The target is a PadR family transcriptional regulator.

Target sequence: MAIQIQTRLLEGTVLAFINQEDLYGYALTQQVQAVFNISESTIYPVLRRLKKEKYLVTYDEPFQGRNRRYYKITKAGKVELQIINAEWNEFKTKVDQVYRKKVNY

Starting nanobody, numbered sequentially along its chain: ELQLVESGGGLVQAGGSLTVSCAASGFTISSYMTGWSRQAPGKERELVAYILTSGTIIYEDTVKGRFTISRDNAKNTLYLQMNSLKPEDTAMYYCARRDSSGTSSDYWGQGTQVTVSG

Computed backbone of the complex, before any changes:
Amino acid sequence: MAIQIQTRLLEGTVLAFINQEDLYGYALTQQVQAVFNISESTIYPVLRRLKKEKYLVTYDEPFQGRNRRYYKITKAGKVELQIINAEWNEFKTKVDQVYRKKVNY
Amino acid sequence: ELQLVESGGGLVQAGGSLTVSCAASGFTISSYMTGWSRQAPGKERELVAYILTSGTIIYEDTVKGRFTISRDNAKNTLYLQMNSLKPEDTAMYYCARRDSSGTSSDYWGQGTQVTVSG
Repeated sequence: MAIQIQTRLLEGTVLAFINQEDLYGYALTQQVQAVFNISESTIYPVLRRLKKEKYLVTYDEPFQGRNRRYYKITKAGKVELQIINAEWNEFKTKVDQVYRKKVNY
Repeated sequence: ELQLVESGGGLVQAGGSLTVSCAASGFTISSYMTGWSRQAPGKERELVAYILTSGTIIYEDTVKGRFTISRDNAKNTLYLQMNSLKPEDTAMYYCARRDSSGTSSDYWGQGTQVTVSG
């Protein structure tokens, strides 16, 4: 089976998209799904957790007779995104070093 | 027993400098992601600067270029050198250790007050 995205990295992905612009849930889901083959049922728990940790806040805007719930990144969320990016780079470096030693024999 | 003891806070004029320190005991600071958070009155605690176990340093955007985090592994001590201080930097400064992803389970000390006047 192909490598599945780890939850921590999915948190970073969600924060990264919202850091570019505020997004409502459906728009965010479509942007994530354009990169990774994952379900809405995997994405929405991540949004809930990021809001609970105060990395995201929400607001509602009327749109065509409905309310859209937008997600906005907080100052804490921007710092957390930097941390996740650093954790990914450290993890990637370790994996690459092992593969270089073992695969290139 | 795990302890984080901050010191070095005080009153400083805007544009001034101050260094705060954190003596850690009960764990090795280089084995964890450690750093500084701050809380101003009526505001939520915010991350300021952290060092990952790799040595990678993360700064919050408003302190970049003004604050420098460092550690002395032999003394098991963490430092935050704060330059070009602004009244907005007034806060209680906490040394912290991150035990898991996210900040909800961080360990931190009782803090040291930094007050920037004028």

All structures and outcomes here are computed predictions, with nothing measured in a laboratory.

Q: Binder L52 in CDR2 rests against target A86, and S101 in CDR3 against target R8. Is mutating L to Y at position 52 and S to D at position 101 harmful or helpful to the complex?

A: Very harmful, by prediction, so the starting design remains the baseline. The nanobody cannot be reliably placed, leaving no new contacts to read. Aspartate would seem to suit an arginine neighbour, while tyrosine may crowd the target helix, but their effects cannot be separated.

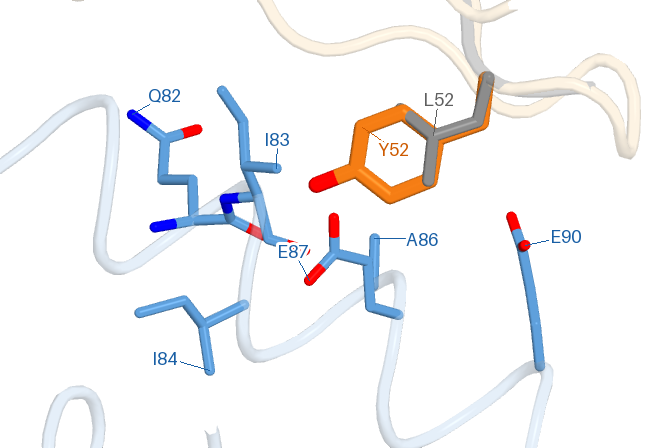
L to Y at position 52 is overlaid on the earlier pose, with the old side chain gray, the new one orange, and target residues including A86, E87 and E90 blue. Dashes in these pictures mark polar contacts in a single prediction; the discussion ignores those that don't recur across predictions.

Q: Binder I58 lies against target Q82 and I83, R98 forms a salt bridge with target E80 near the like-charged target R8, and T103 grazes target E53 and Y55. Does mutating I to Y at position 58, R to N at position 98 and T to R at position 103 tend to improve or spoil binding?

A: It tends to spoil predicted binding badly, and the baseline stays. No trustworthy pose emerges. Losing the salt bridge and forcing a ring against the helix are both plausible causes.

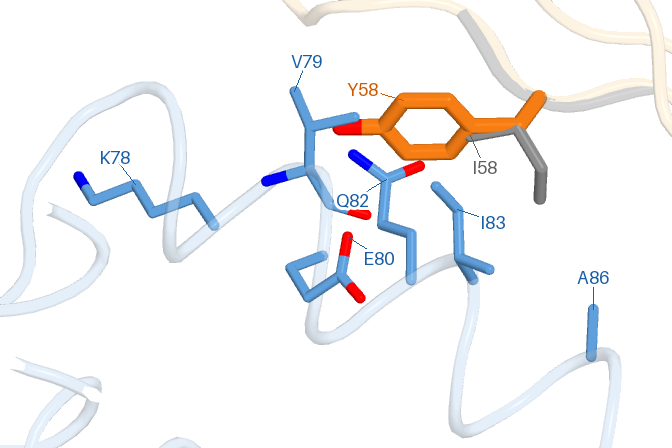
I to Y at position 58 is overlaid on the earlier pose beside target V79, Q82 and I83.

Q: Binder I58 contacts target Q82 and I83, G102 skims target R8, Y55 and E80, and S104 just reaches target E53. Do I to S at position 58, G to W at position 102 and S to Y at position 104 favour binding or disfavour it?

A: They strongly disfavour it in the model and are dropped. The binder's placement is uncertain. Serine may give up useful hydrophobic packing, or the new rings may not fit.

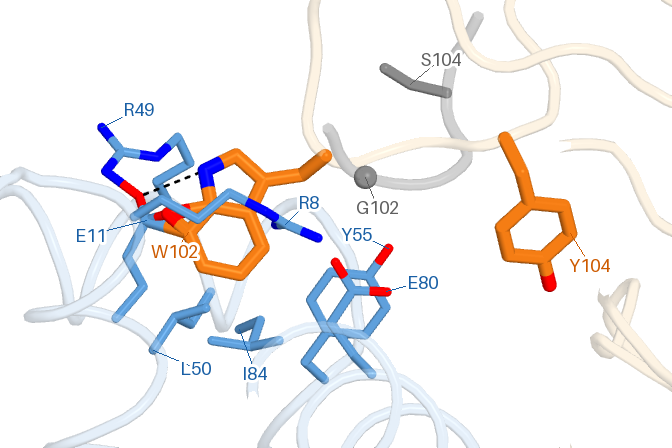
G to W at position 102 and S to Y at position 104 appear with target R8, E11, R49 and Y55.

Q: Binder S101 leans on target R8, and S104 brushes target E53. Can a design with S to W at position 101 and S to R at position 104 out-bind the baseline?

A: No, it is predicted to fall short, and the baseline holds. Binder W101 packs against target R8 and E87, and R104 gains a salt bridge to target E53. These contacts look attractive and do not explain the decline.

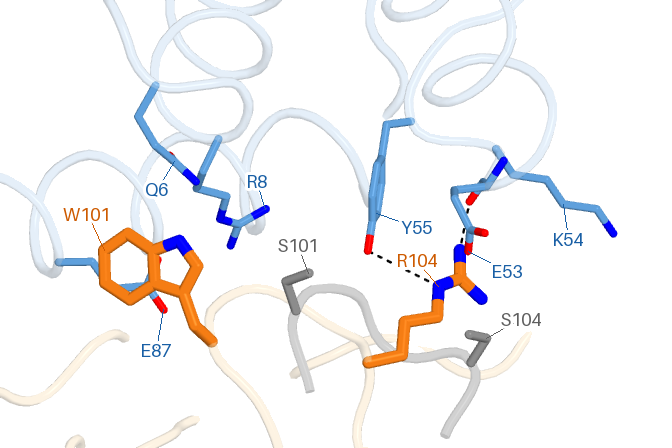
S to W at position 101 and S to R at position 104 appear near target R8, E53 and E87, with the old binder overlaid on the new pose.

Q: Binder I58 sits on target Q82 and I83, and S101 on target R8. Is I to F at position 58 with S to D at position 101 bad news for binding?

A: Yes, predicted binding suffers greatly, and neither is kept. There is no dependable pose. Aspartate at 101 and a ring at 58 each appeared in an earlier losing design, so both remain suspects.

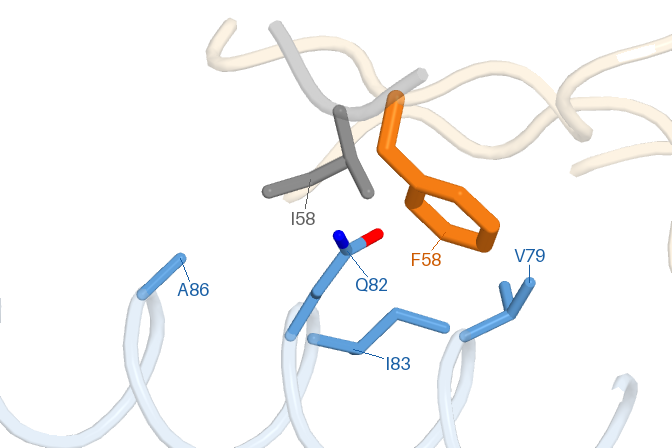
I to F at position 58 is shown with target V79, Q82, I83 and A86.

Q: Binder L52 meets target A86, S54 meets target E90, and T103 lightly touches target E53 and Y55. What do L to N at position 52, S to R at position 54 and T to M at position 103 do to affinity?

A: They sharply reduce predicted affinity, leaving the baseline unchanged. The complex is too uncertain to inspect. Arginine could in principle pair with target E90, but its bulk, or the loss of leucine's nonpolar surface, may outweigh that.

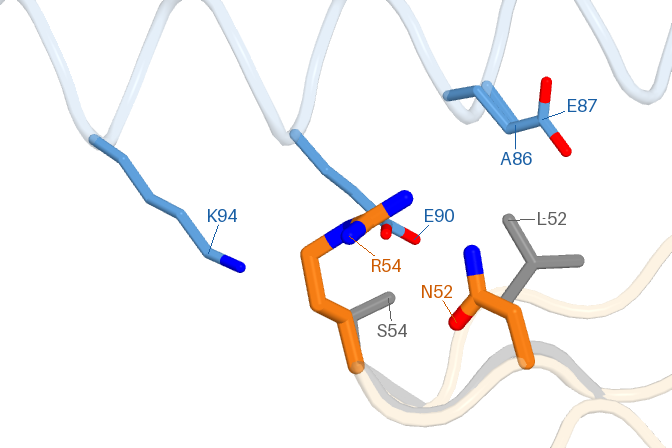
L to N at position 52 and S to R at position 54 are overlaid on the earlier pose near target A86, E87 and E90.

Q: Binder R98 in CDR3 pairs with target E80 but also lies near the positive target R8. Is R to W at position 98, on its own, harmful or helpful?

A: Very harmful in the prediction, and it is discarded. No convincing pose remains. This lone mutation suggests that the salt bridge is worth more than relief from charge repulsion, although tryptophan's bulk could also matter.

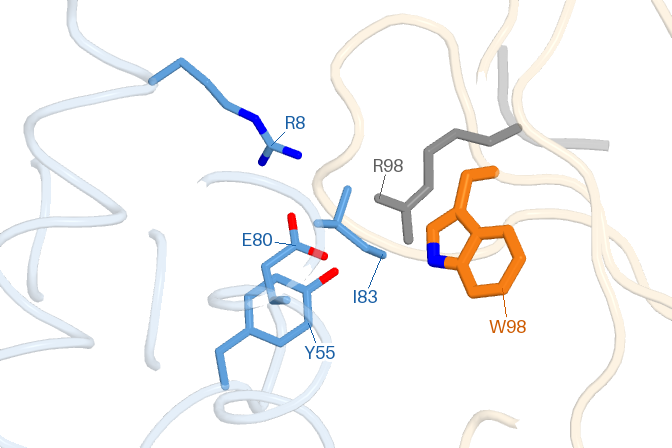
R to W at position 98 is shown among target R8, Y55, E80 and I83.

Q: Binder G102 in CDR3 makes only glancing contact with target R8, Y55 and E80. Does G to Y at position 102 tend to improve or spoil binding?

A: It tends to improve predicted binding, and this design becomes the baseline. Binder Y102 hydrogen-bonds to target E11 and packs against target E11, R49 and E53. Nearby, binder S101 gains a backbone hydrogen bond to target R8, and binder T103 packs and hydrogen-bonds with target Y55. The ring probably fills space that glycine left empty, while its hydroxyl suits the charged surroundings.

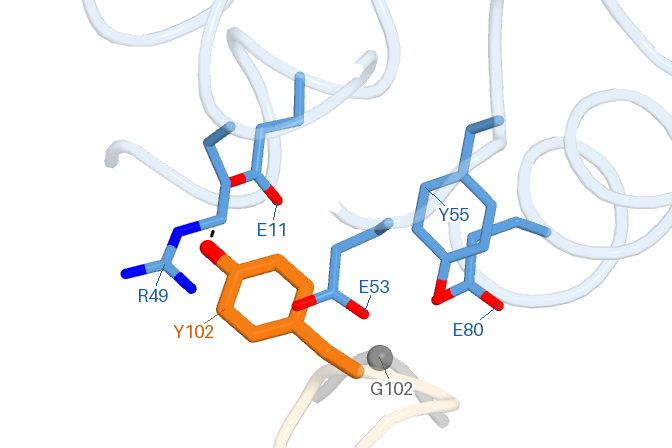
G to Y at position 102 is shown with target E11, R49, E53 and Y55.

Q: Binder R98 still bridges to target E80, close to target R8. Does R to H at position 98 favour binding or disfavour it?

A: It heavily disfavours modelled binding, so arginine stays. The nanobody has no reliable placement. Histidine is shorter and mostly uncharged, and its failure alongside tryptophan's points to a need for arginine's reach and charge.

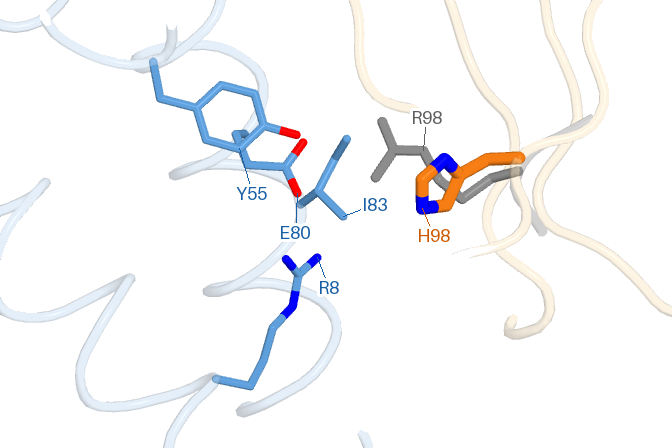
R to H at position 98 is overlaid on the earlier pose beside target R8 and E80.

Q: In the baseline, binder S54 hydrogen-bonds to target E90, and I58 rests on target Q82 and I83. Can S to G at position 54 with I to V at position 58 give a tighter binder?

A: Yes, by prediction it can, and both mutations enter the baseline. Binder G54 makes a backbone hydrogen bond to target E90, while V58 keeps isoleucine's partners. Binder L52 gains packing against target E90, and binder T56 gains contact with target A86 and a backbone hydrogen bond to target E90. Smaller residues may let CDR2 settle closer to the helix, though neither mutation can take sole credit.

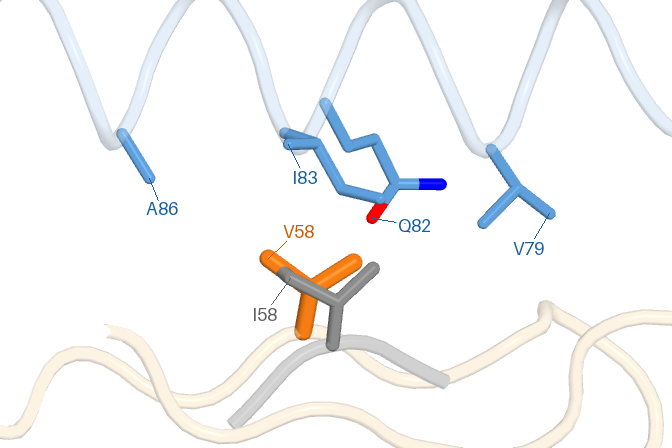
I to V at position 58 is shown beside target V79, Q82, I83 and A86.

Q: Binder T103 makes backbone and side-chain hydrogen bonds with target Y55. Is T to S at position 103 bad news for binding?

A: No, the predicted effect is about neutral, and the baseline keeps threonine. Serine makes the same hydrogen bonds, suggesting that threonine's extra methyl group contributes little.

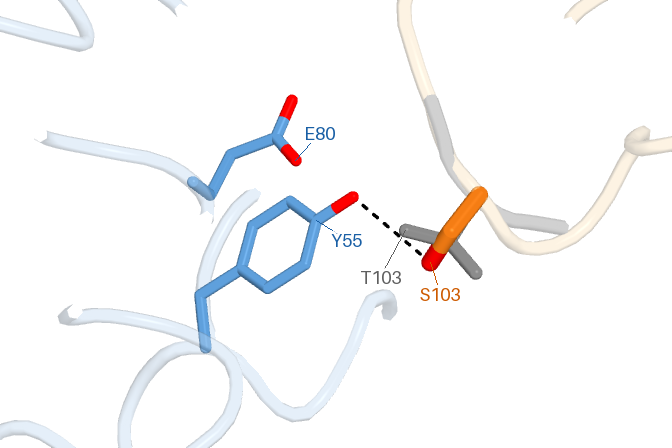
T to S at position 103 is shown with target Y55 and E80.

Q: Binder L52 lies along target A86, E87 and E90, G54 has a backbone hydrogen bond to target E90, and T103 bonds to target Y55. What do L to Y at position 52, G to R at position 54 and T to K at position 103 do to affinity?

A: They are expected to reduce it greatly, and none is retained. No credible pose is found. The larger CDR2 residues may prevent a close approach, and lysine lacks the hydroxyl that threonine and serine offer target Y55.

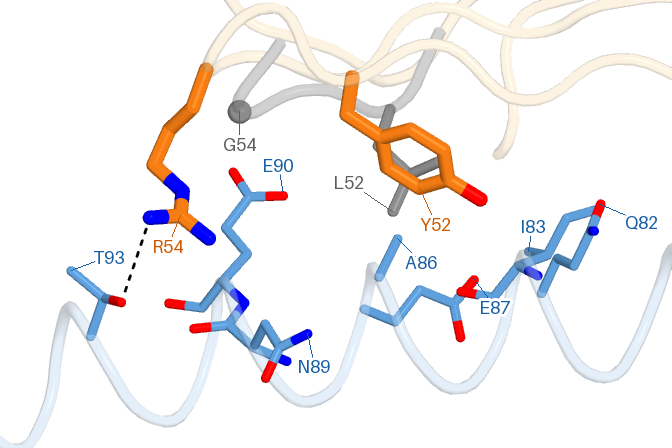
L to Y at position 52 and G to R at position 54 appear with target A86, E87 and E90.

Q: Binder L52 covers target A86, E87 and E90, while V58 covers target Q82 and I83. Is L to Q at position 52 with V to F at position 58 harmful or helpful?

A: Severely harmful, as computed, so the baseline stands. Without a settled pose, the cause is a guess: glutamine makes a packing residue polar, and phenylalanine may be too large where valine fits.

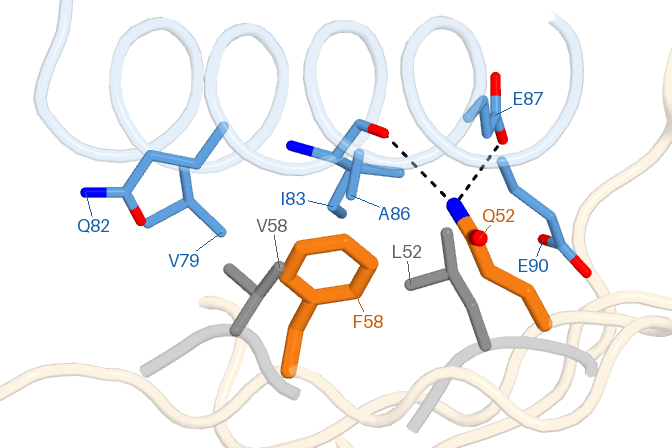
L to Q at position 52 and V to F at position 58 appear with target Q82, I83, A86 and E90.

Q: Binder L52 contacts target A86, E87 and E90. Binder Y102 bonds to target E11 and touches target R49 and E53, while T103 bonds to target Y55. Do L to Y at position 52, Y to F at position 102 and T to N at position 103 tend to improve or spoil binding?

A: They tend to spoil modelled binding severely, and all are dropped. The new contacts cannot be determined. Phenylalanine lacks the hydroxyl for bonding to target E11, but every design with tyrosine at 52 has also fared badly, so the blame is unresolved.

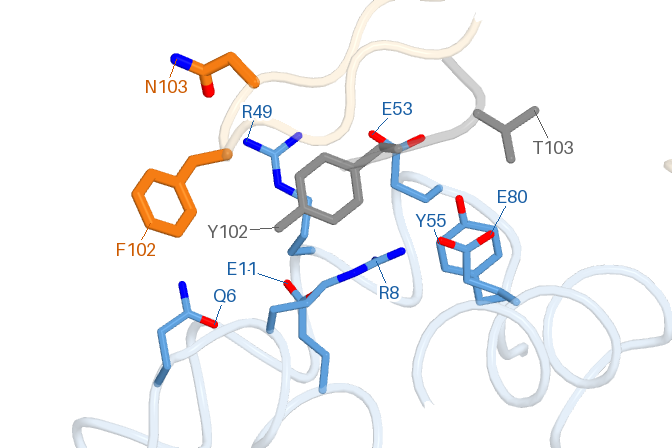
Y to F at position 102 and T to N at position 103 are overlaid on the earlier pose near target E11, R49, E53 and Y55.

Q: Binder S100 has no lasting target contact, S101 packs against target R8 and forms a backbone hydrogen bond with it, and T103 bonds to target Y55. Do S to G at position 100, S to P at position 101 and T to S at position 103 favour binding or disfavour it?

A: They favour predicted binding, and all three join the baseline. Binder G100 stays out of contact, P101 keeps the backbone bond but loses the packing, and S103 preserves the bonds to target Y55. Binder Y102 now also packs against target Y55. Since serine at 103 was neutral alone, glycine and proline may be helping by shaping the loop.

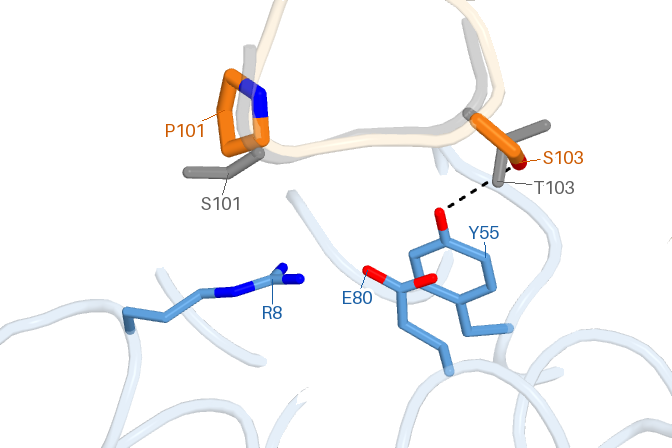
T to S at position 103 and S to P at position 101 appear with target R8, Y55 and E80.

Q: Binder V58 touches target Q82 and I83, D99 has no stable target partner, and Y102 nestles among target E11, R49, E53 and Y55. Can a design with V to I at position 58, D to Y at position 99 and Y to G at position 102 out-bind the baseline?

A: No, it is predicted to fall far short and is set aside. Binder I58 keeps valine's contacts, but neither Y99 nor G102 engages the target steadily. Binder T56 and E60 lose packing against target E90 and V79 respectively, and binder Y59 loses a backbone hydrogen bond to target Q82. Removing tyrosine at 102 is a likely contributor, given its benefit when introduced alone.

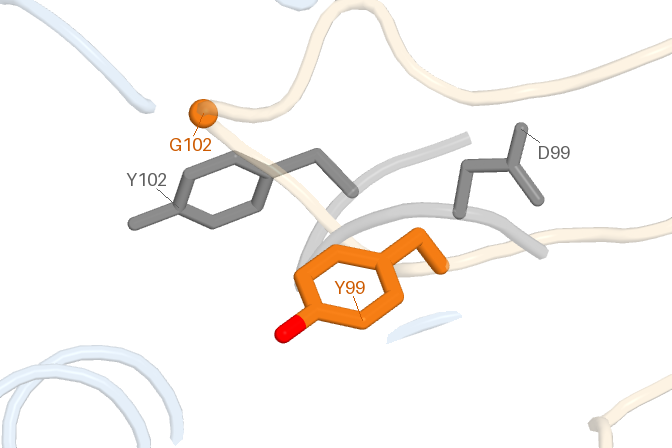
Y to G at position 102 and D to Y at position 99 are shown with the old binder overlaid on the new pose and no target residue close enough to draw.

Q: Neither binder T34 in CDR1 nor I57 in CDR2 consistently touches the target. Is T to M at position 34 with I to T at position 57 bad news for binding?

A: No, it is good news: predicted binding rises, and both are kept. The new residues also lack steady target contacts, but binder L47 gains packing against target A76, and binder Y50 against target I83. The effect is presumably indirect, perhaps through how the loops are supported, and the contacts do not reveal which mutation matters.

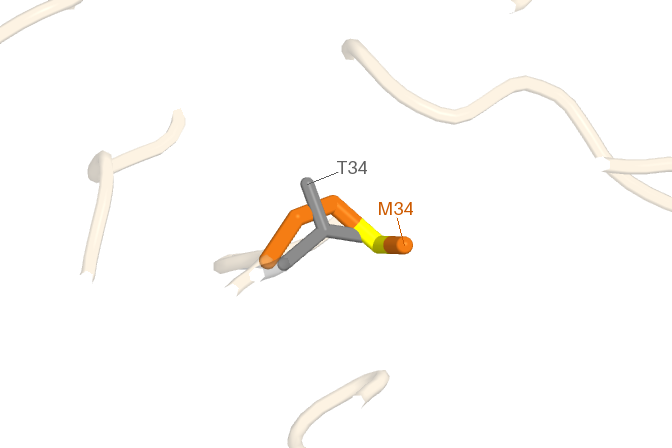
T to M at position 34 is shown with no target residue close enough to draw.

The best design carries M34, G54, T57, V58, G100, P101, Y102 and S103. It is predicted to bind far better than the start, with a confidently modelled interface.

Final sequence: ELQLVESGGGLVQAGGSLTVSCAASGFTISSYMMGWSRQAPGKERELVAYILTGGTTVYEDTVKGRFTISRDNAKNTLYLQMNSLKPEDTAMYYCARRDGPYSSSDYWGQGTQVTVSG

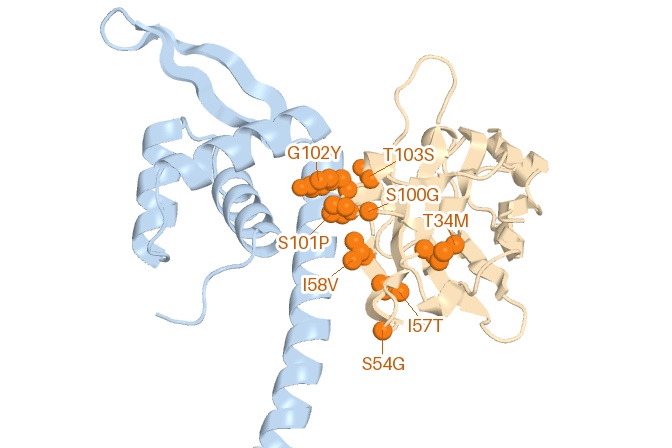
The whole final complex shows the target in pale blue and the binder in pale orange, with side chains that differ from the start as orange spheres.

Along the target helix from A76 to E90, the predictions favour hydrophobic packing from binder M33, L47, Y50, L52 and V58, with G54 and T56 hydrogen-bonding to target E90. They favour aliphatic side chains at binder positions 52 and 58 and a small residue at 54. Aromatic or polar replacements at 52 and 58, and arginine at 54, look best avoided, although each was tried only alongside other mutations.

In CDR3, the clearest predicted preferences are arginine at 98, pairing with target E80, and tyrosine at 102, bonding to target E11 and packing against target R49, E53 and Y55. A small hydroxyl side chain at 103 suits target Y55, and glycine and proline at 100 and 101 allow the backbone bond to target R8. Overall, the predictions favour preserving binder R98 and Y102 and keeping the loop residues around them compact.